User: A tryptophan in a helix near the end of the chain stands out in this site on HybE, a [NiFe]-hydrogenase assembly chaperone from Bradyrhizobium.

Target: MTSFENFGVREDLADGARMECGICWMVYDPAEGDETARIAAGTAFAALPEDWRCPNCDAPKSKFMSIEHGAREQPPCRSVHADPSAWGEMLAAAYRDISDRTMRELPIFNDALSVEAIGFRAHEGGIVGVMVTPWFMNLVVAATNAASQSFPGPGSNLRLRFPSGDFEFTVGEVAAVGAIASCSLLSSMFGFKDMASARATAEAALAALMSPANHLVSYPDAPHIGSIDRRHFLRGVLAKWRA

Starting minibinder: SEKSLIKLFQIAILIMFFSSNNQLAFKAWQLLIAGKFEELKKVGEELLEKEEDPEVKELIKEFLKEIENQ

Predicted complex (target, then binder):
Amino acid sequence: MTSFENFGVREDLADGARMECGICWMVYDPAEGDETARIAAGTAFAALPEDWRCPNCDAPKSKFMSIEHGAREQPPCRSVHADPSAWGEMLAAAYRDISDRTMRELPIFNDALSVEAIGFRAHEGGIVGVMVTPWFMNLVVAATNAASQSFPGPGSNLRLRFPSGDFEFTVGEVAAVGAIASCSLLSSMFGFKDMASARATAEAALAALMSPANHLVSYPDAPHIGSIDRRHFLRGVLAKWRA
Amino acid sequence: SEKSLIKLFQIAILIMFFSSNNQLAFKAWQLLIAGKFEELKKVGEELLEKEEDPEVKELIKEFLKEIENQ
């Protein structure tokens, strides 16, 4: 039990305290200042002009959060970036609750599958992984606790960059978990005989996502494999629903 | 009611499977999960306008009716 290890956060913010952008995770370090905004080395974050913006992503000053020394090991936000697997399991528990209450009776529910978080890992100051369910498969992104407030509202589009290219995500919000960004990989799970095959597909999607540009000579924006797979299953599900 | 909400979730998933506009259907799902019913109604109306399949249109009409029960 280490959730109270934010000791540095409860103290007055020191003039030398480093601050992290809640959107892009760039660190403002007072020891370095900000040359692009003509901010001298030694300038405390509190002394920055109110109109100062993140030099990396142009976020407003109000989106920055304290990174106290020592506090980073066990911050109040540890549930998001401290343990990506635990965060993925928390989201999976929320989807299991939905599964148990609402989805099990649908003709499109694949009884051979269960809800499982696959490959949740740290990426660019946030968490990325795949959520497998009996009714869909989604690529999911969460940011640090503060960054969940920096996502646009639910239903908004959010374009995120990965080694394989850019992907368009849709912002959502899940009770007990908070804001997430999701990209639909599959909207039908009937093609899977068991969890092992669903897991293998999820892992392949993550591997493809993280494959650098030289693995793919060209990245047209059009070929997101998940979008293509969705169309193949739509007609089969419709036929079963009507029966 | 809980029965109405369960039906709404079920229809949203069926719309994702059936609708020709997959991205808009996915947006509806995310809004539903977030409990954003006013925005959800607008997206449902857009889905109905864009859908050409009569069977899917009937699903979307049922969706809109269930949204009004929220």

How does the binder sit?

Reply: Its first helix runs past target M103, L106 and that tryptophan, W241, while its second lies against the target's strands. All structures and outcomes here are computed, with no assay behind them.

User: What happens with Q to R at position 10 and F to M at 17?

Reply: Predicted binding is sharply reduced. Binder Q10 hydrogen-bonds to the backbone of target T102, and F17 rests on target I108 and S188. The mutant has no reliable pose to show which change matters.

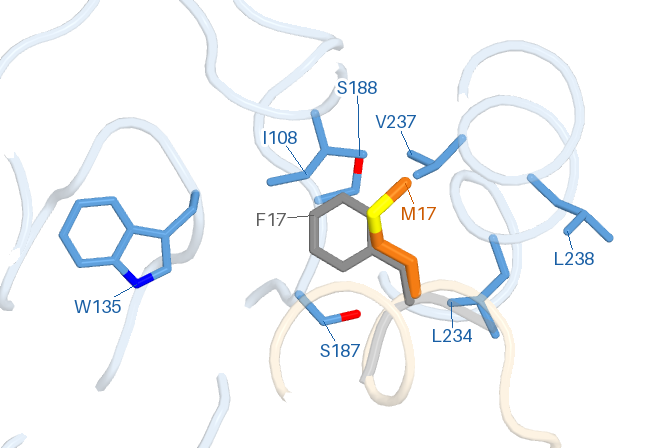
F to M at 17, overlaid on the earlier pose near target I108 and S188, with the old side chain gray, the new orange and the target blue. Only one of the repeated predictions is pictured each time, with dashes for its possible hydrogen bonds; the text counts only contacts that most of the models share.

User: And S to P at position 20, K to R at 36 and L to A at 59?

Reply: The modelled interface deteriorates badly, leaving no dependable placement. Alanine may forfeit binder L59's contact with target W241, and proline may strain the loop.

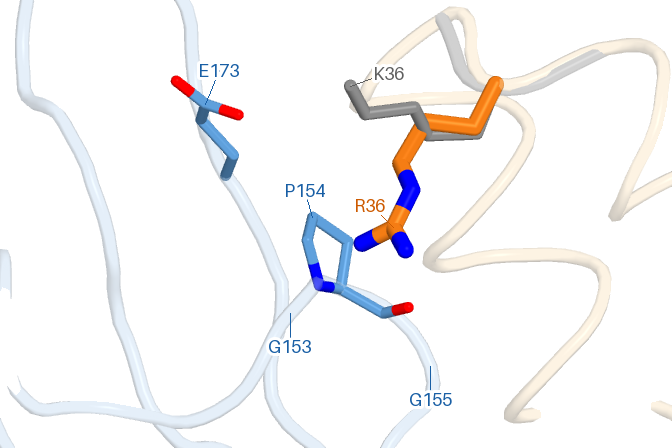
K to R at 36, overlaid on the earlier pose near target P154.

User: What about I to E at position 6, Q to D at 30 and E to R at 55?

Reply: This mutant is far less likely to bind, by the model, and its position is uncertain. Acids replace residues touching target T102, T170 and G172, where burying charge could be costly.

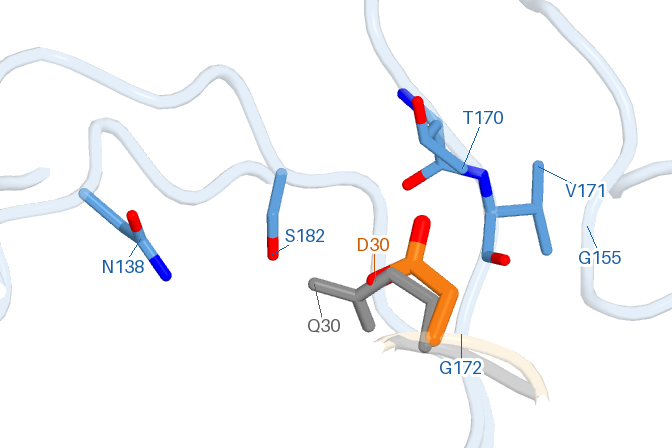
Q to D at 30, overlaid on the earlier pose near target T170 and G172.

User: Take M to N at position 16, F to H at 26, W to F at 29 and Q to H at 30.

Reply: Together they are predicted to destabilize the complex severely, with no trustworthy pose. Binder M16 and W29 cover target F136, and F26 spans N138, T170 and S182 to S184. Smaller side chains plausibly leave gaps.

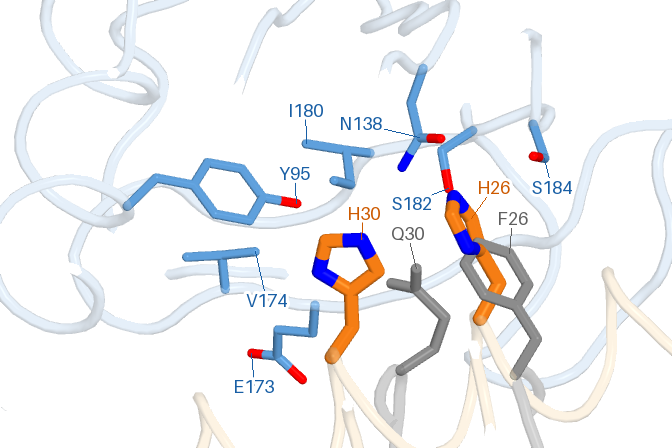
F to H at 26 and Q to H at 30, near target N138, S182 and S184.

User: How about F to L at position 9 and S to Q at 20?

Reply: The modelled interface improves, making this the baseline. Binder L9 keeps target T102 but loses its hold on M103, and Q20 finds no steady partner, so the contacts do not explain the gain.

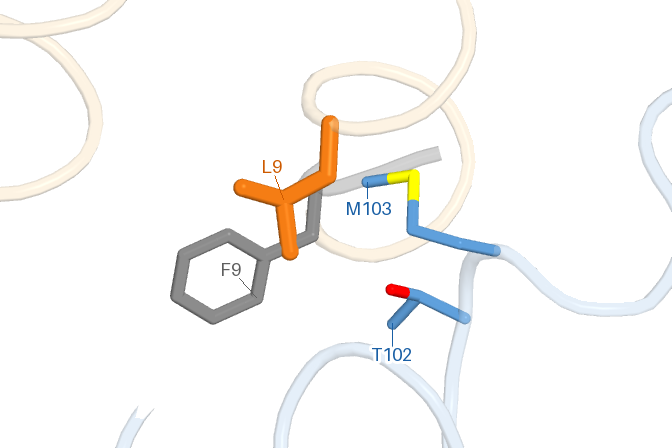
F to L at 9, beside target T102 and M103.

User: Then L to F at position 9, with F to N at 26?

Reply: Predicted binding is greatly reduced, and the model cannot settle on a pose. The starting design docks with F9, so suspicion falls on position 26, where small, polar asparagine cannot cover the strands as a ring does.

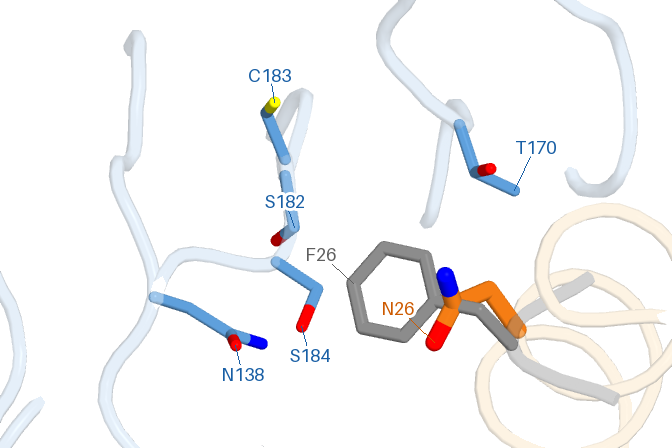
F to N at 26, facing target N138, T170 and S182 to S184.

User: What of I to A at position 13, L to M at 14, Q to H at 30 and V to I at 56?

Reply: The set is predicted to stabilize the complex substantially and becomes the baseline. Binder A13 retains only target M103, while flexible M14 adds P107, I108 and L238 to its predecessor's contacts. H30 gains a hydrogen bond to target S182, and I56 meets R231. A smaller residue 13 may let the helix settle differently, but no change is tested alone.

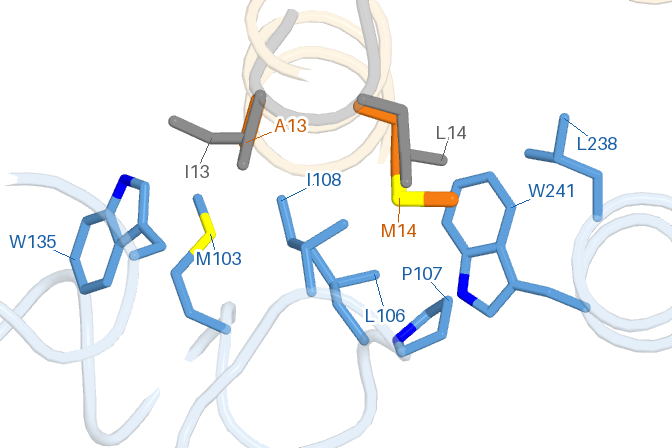
L to M at 14 and I to A at 13, near target M103, L106, I108 and W241.

User: Suppose L to M at position 9, F to E at 17 and Q to E at 20.

Reply: Predicted binding is essentially unchanged, so the baseline stays. Binder E17 gives up packing against target F190, R230 and L234 but hydrogen-bonds to S188, perhaps an even trade. M9 sits closer against target T102 and M103, while E20 loses R231.

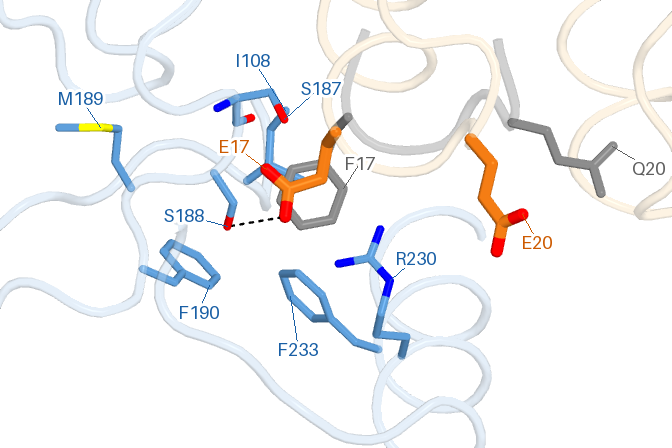
F to E at 17 and Q to E at 20, near target S188, F190 and R230.

User: And Q to L at position 10, F to Y at 18 and E to K at 62?

Reply: By the model, the mutant is much less likely to bind, and no convincing pose emerges. Leucine cannot make binder Q10's hydrogen bonds to target T102 and E105, and lysine puts a like charge where E62 pairs with target R242. Either could hurt.

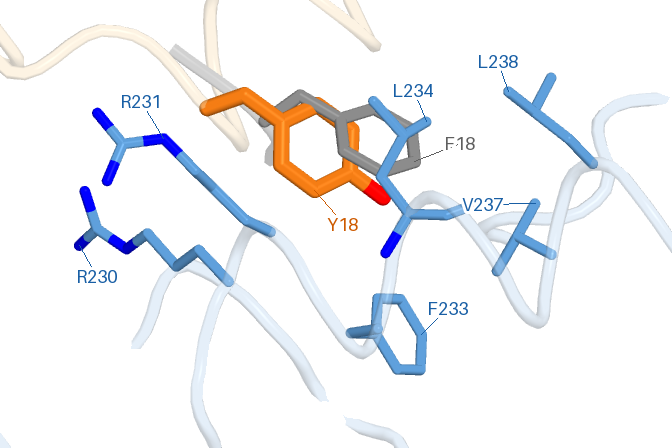
F to Y at 18, near target R231, L234 and L238.

User: What about I to Y at position 33 and E to Q at 51?

Reply: The modelled interface deteriorates greatly. Binder Y33 reaches beyond target V174 to I98 and E173, but Q51 loses the salt bridge to R231, and binder M14, F17 and F18 each shed a contact. The ring may crowd the site, or the charge may be missed.

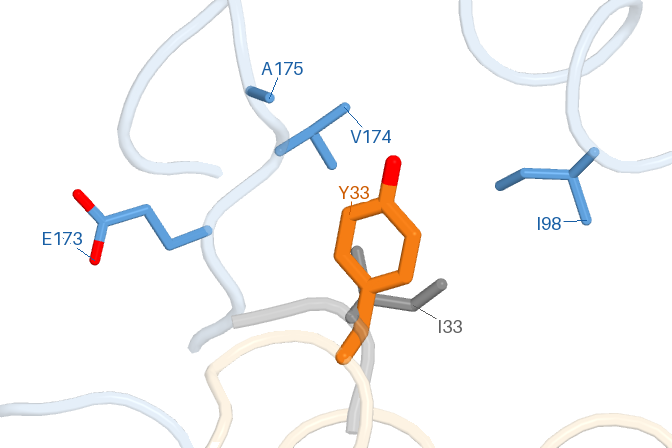
I to Y at 33, beside target I98, E173 and V174.

User: How do F to Q at position 17 and E to Q at 62 fare?

Reply: Predicted binding is about level, and the baseline stands. Binder Q17, like glutamate, touches target I108 and hydrogen-bonds to S188. Q62 loses the salt bridge to target R242, suggesting that pair is dispensable here.

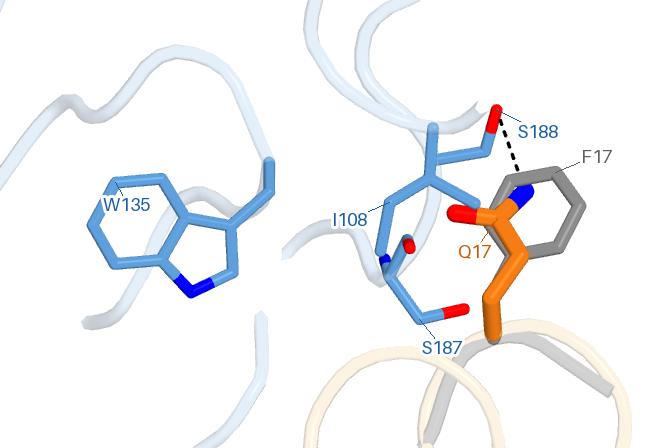
F to Q at 17 near target I108 and S188, with the old binder overlaid on the new pose.

User: Consider I to L at position 15, F to Y at 18 and D to N at 53.

Reply: Predicted binding is improved, and the changes enter the baseline. Binder Y18 keeps target L234 and trades R231 and L238 for I108 and R230. N53 exchanges a salt bridge to target R235 for contact with R231, and L15 has no steady partner. Credit cannot be divided, though tyrosine alone seems an unlikely cause of the earlier loss involving position 18.

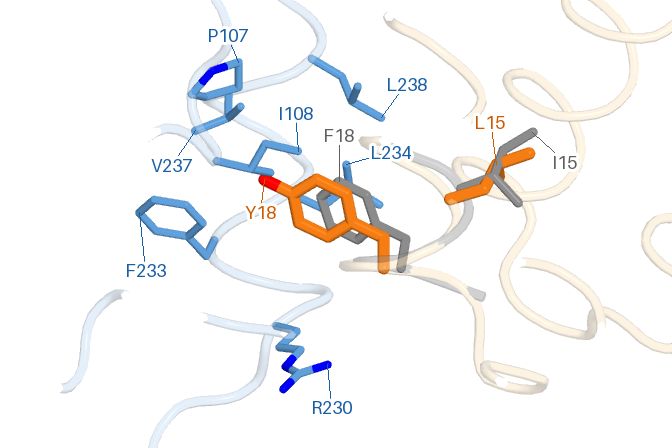
F to Y at 18 and I to L at 15, with target I108, R230 and L234.

User: Now E to F at position 2, I to P at 11, Q to N at 20 and K to R at 36?

Reply: These are predicted to destabilize the complex heavily. Binder N20 hydrogen-bonds to target R231 and R36 keeps P154, but F2 only leans on R101, where glutamate forms a salt bridge. P11 touches target W241, yet proline probably disturbs the first helix.

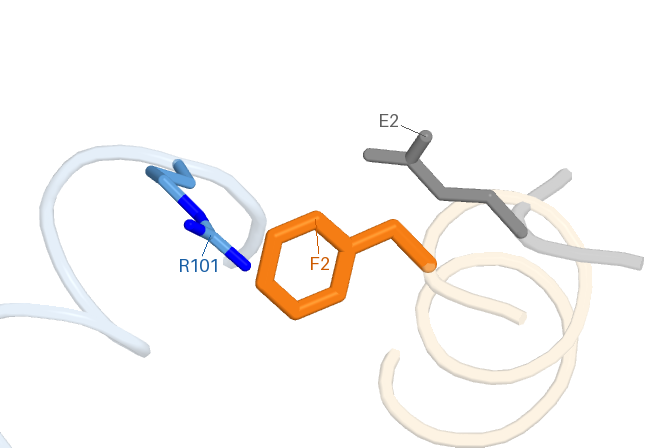
E to F at 2, beside target R101.

User: And M to V at position 14, K to N at 27, H to S at 30 and I to F at 56?

Reply: Binding becomes far less likely, by the model, with no credible arrangement. Valine may be too short to span target L106 to I108, and serine too small to fill binder H30's place by T170 and S182.

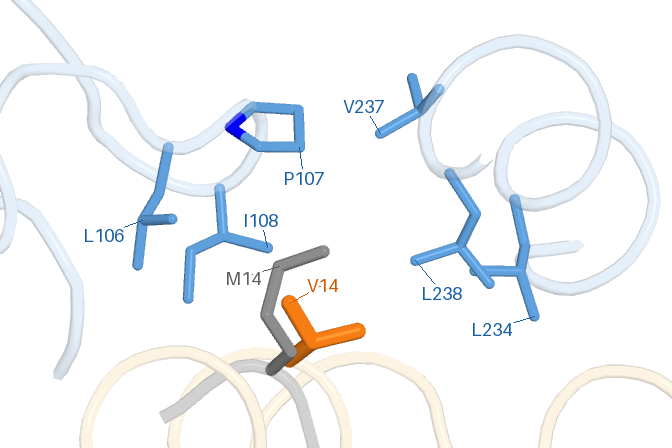
M to V at 14, overlaid on the earlier pose near target L106, P107 and I108.

User: What follows from L to W at position 9, A to E at 13, F to M at 26 and I to W at 33?

Reply: The modelled interface deteriorates drastically, and docking is uncertain. Two tryptophans add bulk, glutamate faces nonpolar target M103, and binder position 26 loses its ring. Any could contribute.

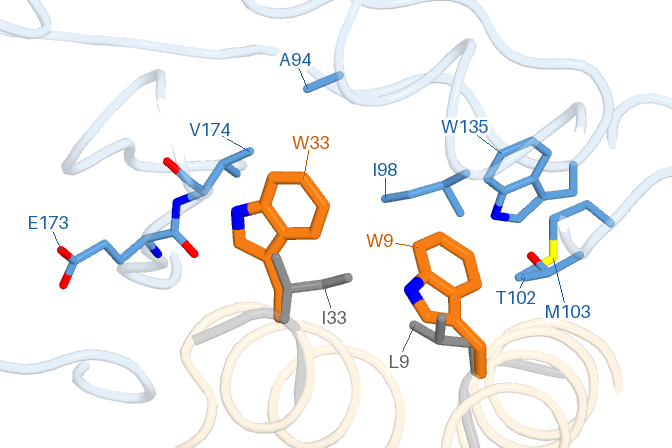
I to W at 33 and L to W at 9, overlaid on the earlier pose near target M103 and V174.

User: Take A to T at position 13, H to Y at 30, K to A at 36 and E to K at 58.

Reply: A large reduction in binding is predicted, without a reliable pose. Tyrosine may not fit where binder H30 bonds to target S182, and alanine has less reach toward target P154.

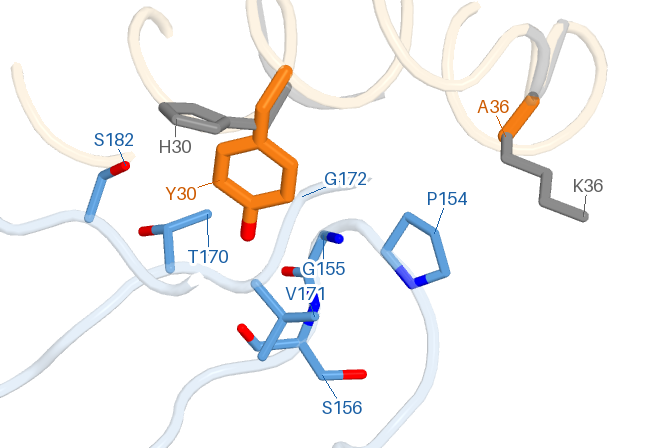
H to Y at 30 and K to A at 36, overlaid on the earlier pose near target P154 and S182.

User: What about I to Q at position 6 and K to R at 27?

Reply: Predicted binding hardly moves, so neither is kept. Binder R27 adds a hydrogen bond to the backbone of target G155, while Q6 only grazes T102, possibly offsetting it.

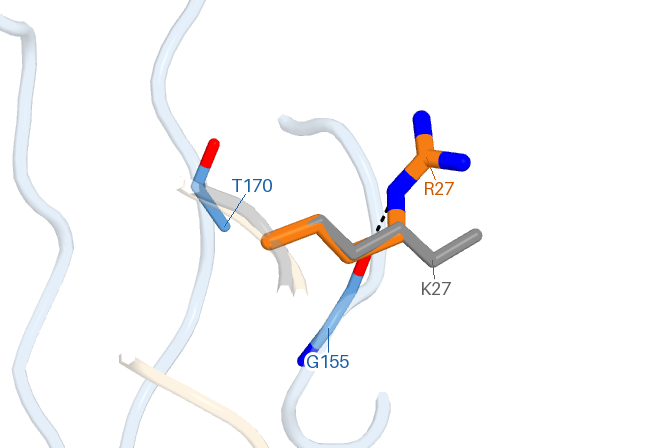
K to R at 27, near target G155 and T170.

User: Which design comes out best, and what does this target want?

Reply: The best carries L9, A13, M14, L15, Y18, Q20, H30, N53 and I56, with predicted binding far improved over the start and a confidently modelled interface.

Final design: SEKSLIKLLQIAAMLMFYSQNNQLAFKAWHLLIAGKFEELKKVGEELLEKEENPEIKELIKEFLKEIENQ

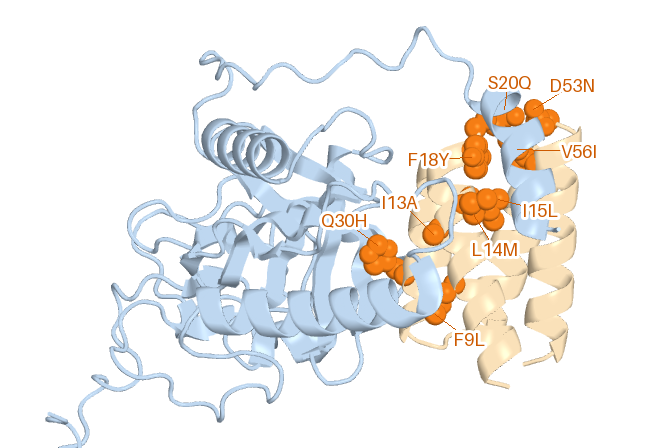
The final complex, with the target pale blue, the binder pale orange and side chains that differ from the start as orange spheres.

Reply: On the binder's first helix, the predictions favor Q10 bonding to target T102 and E105, small A13 against M103, long nonpolar M14 across L106 to I108, and aromatic Y18 by R230 and L234. Position 17 accepts a ring or a polar partner for target S188.

On the second helix, they favor F26 over the strands, W29 against target W135 and F136, H30 bonding to S182, and compact I33 on V174. Acidic binder residues suit target R101 and R235, though not every salt bridge seems necessary.

They disfavor proline in the first helix, replacing binder Q10 or F26, large rings at 33, and like charges facing the target's arginines. Each warning is an inference from mutants carrying several changes.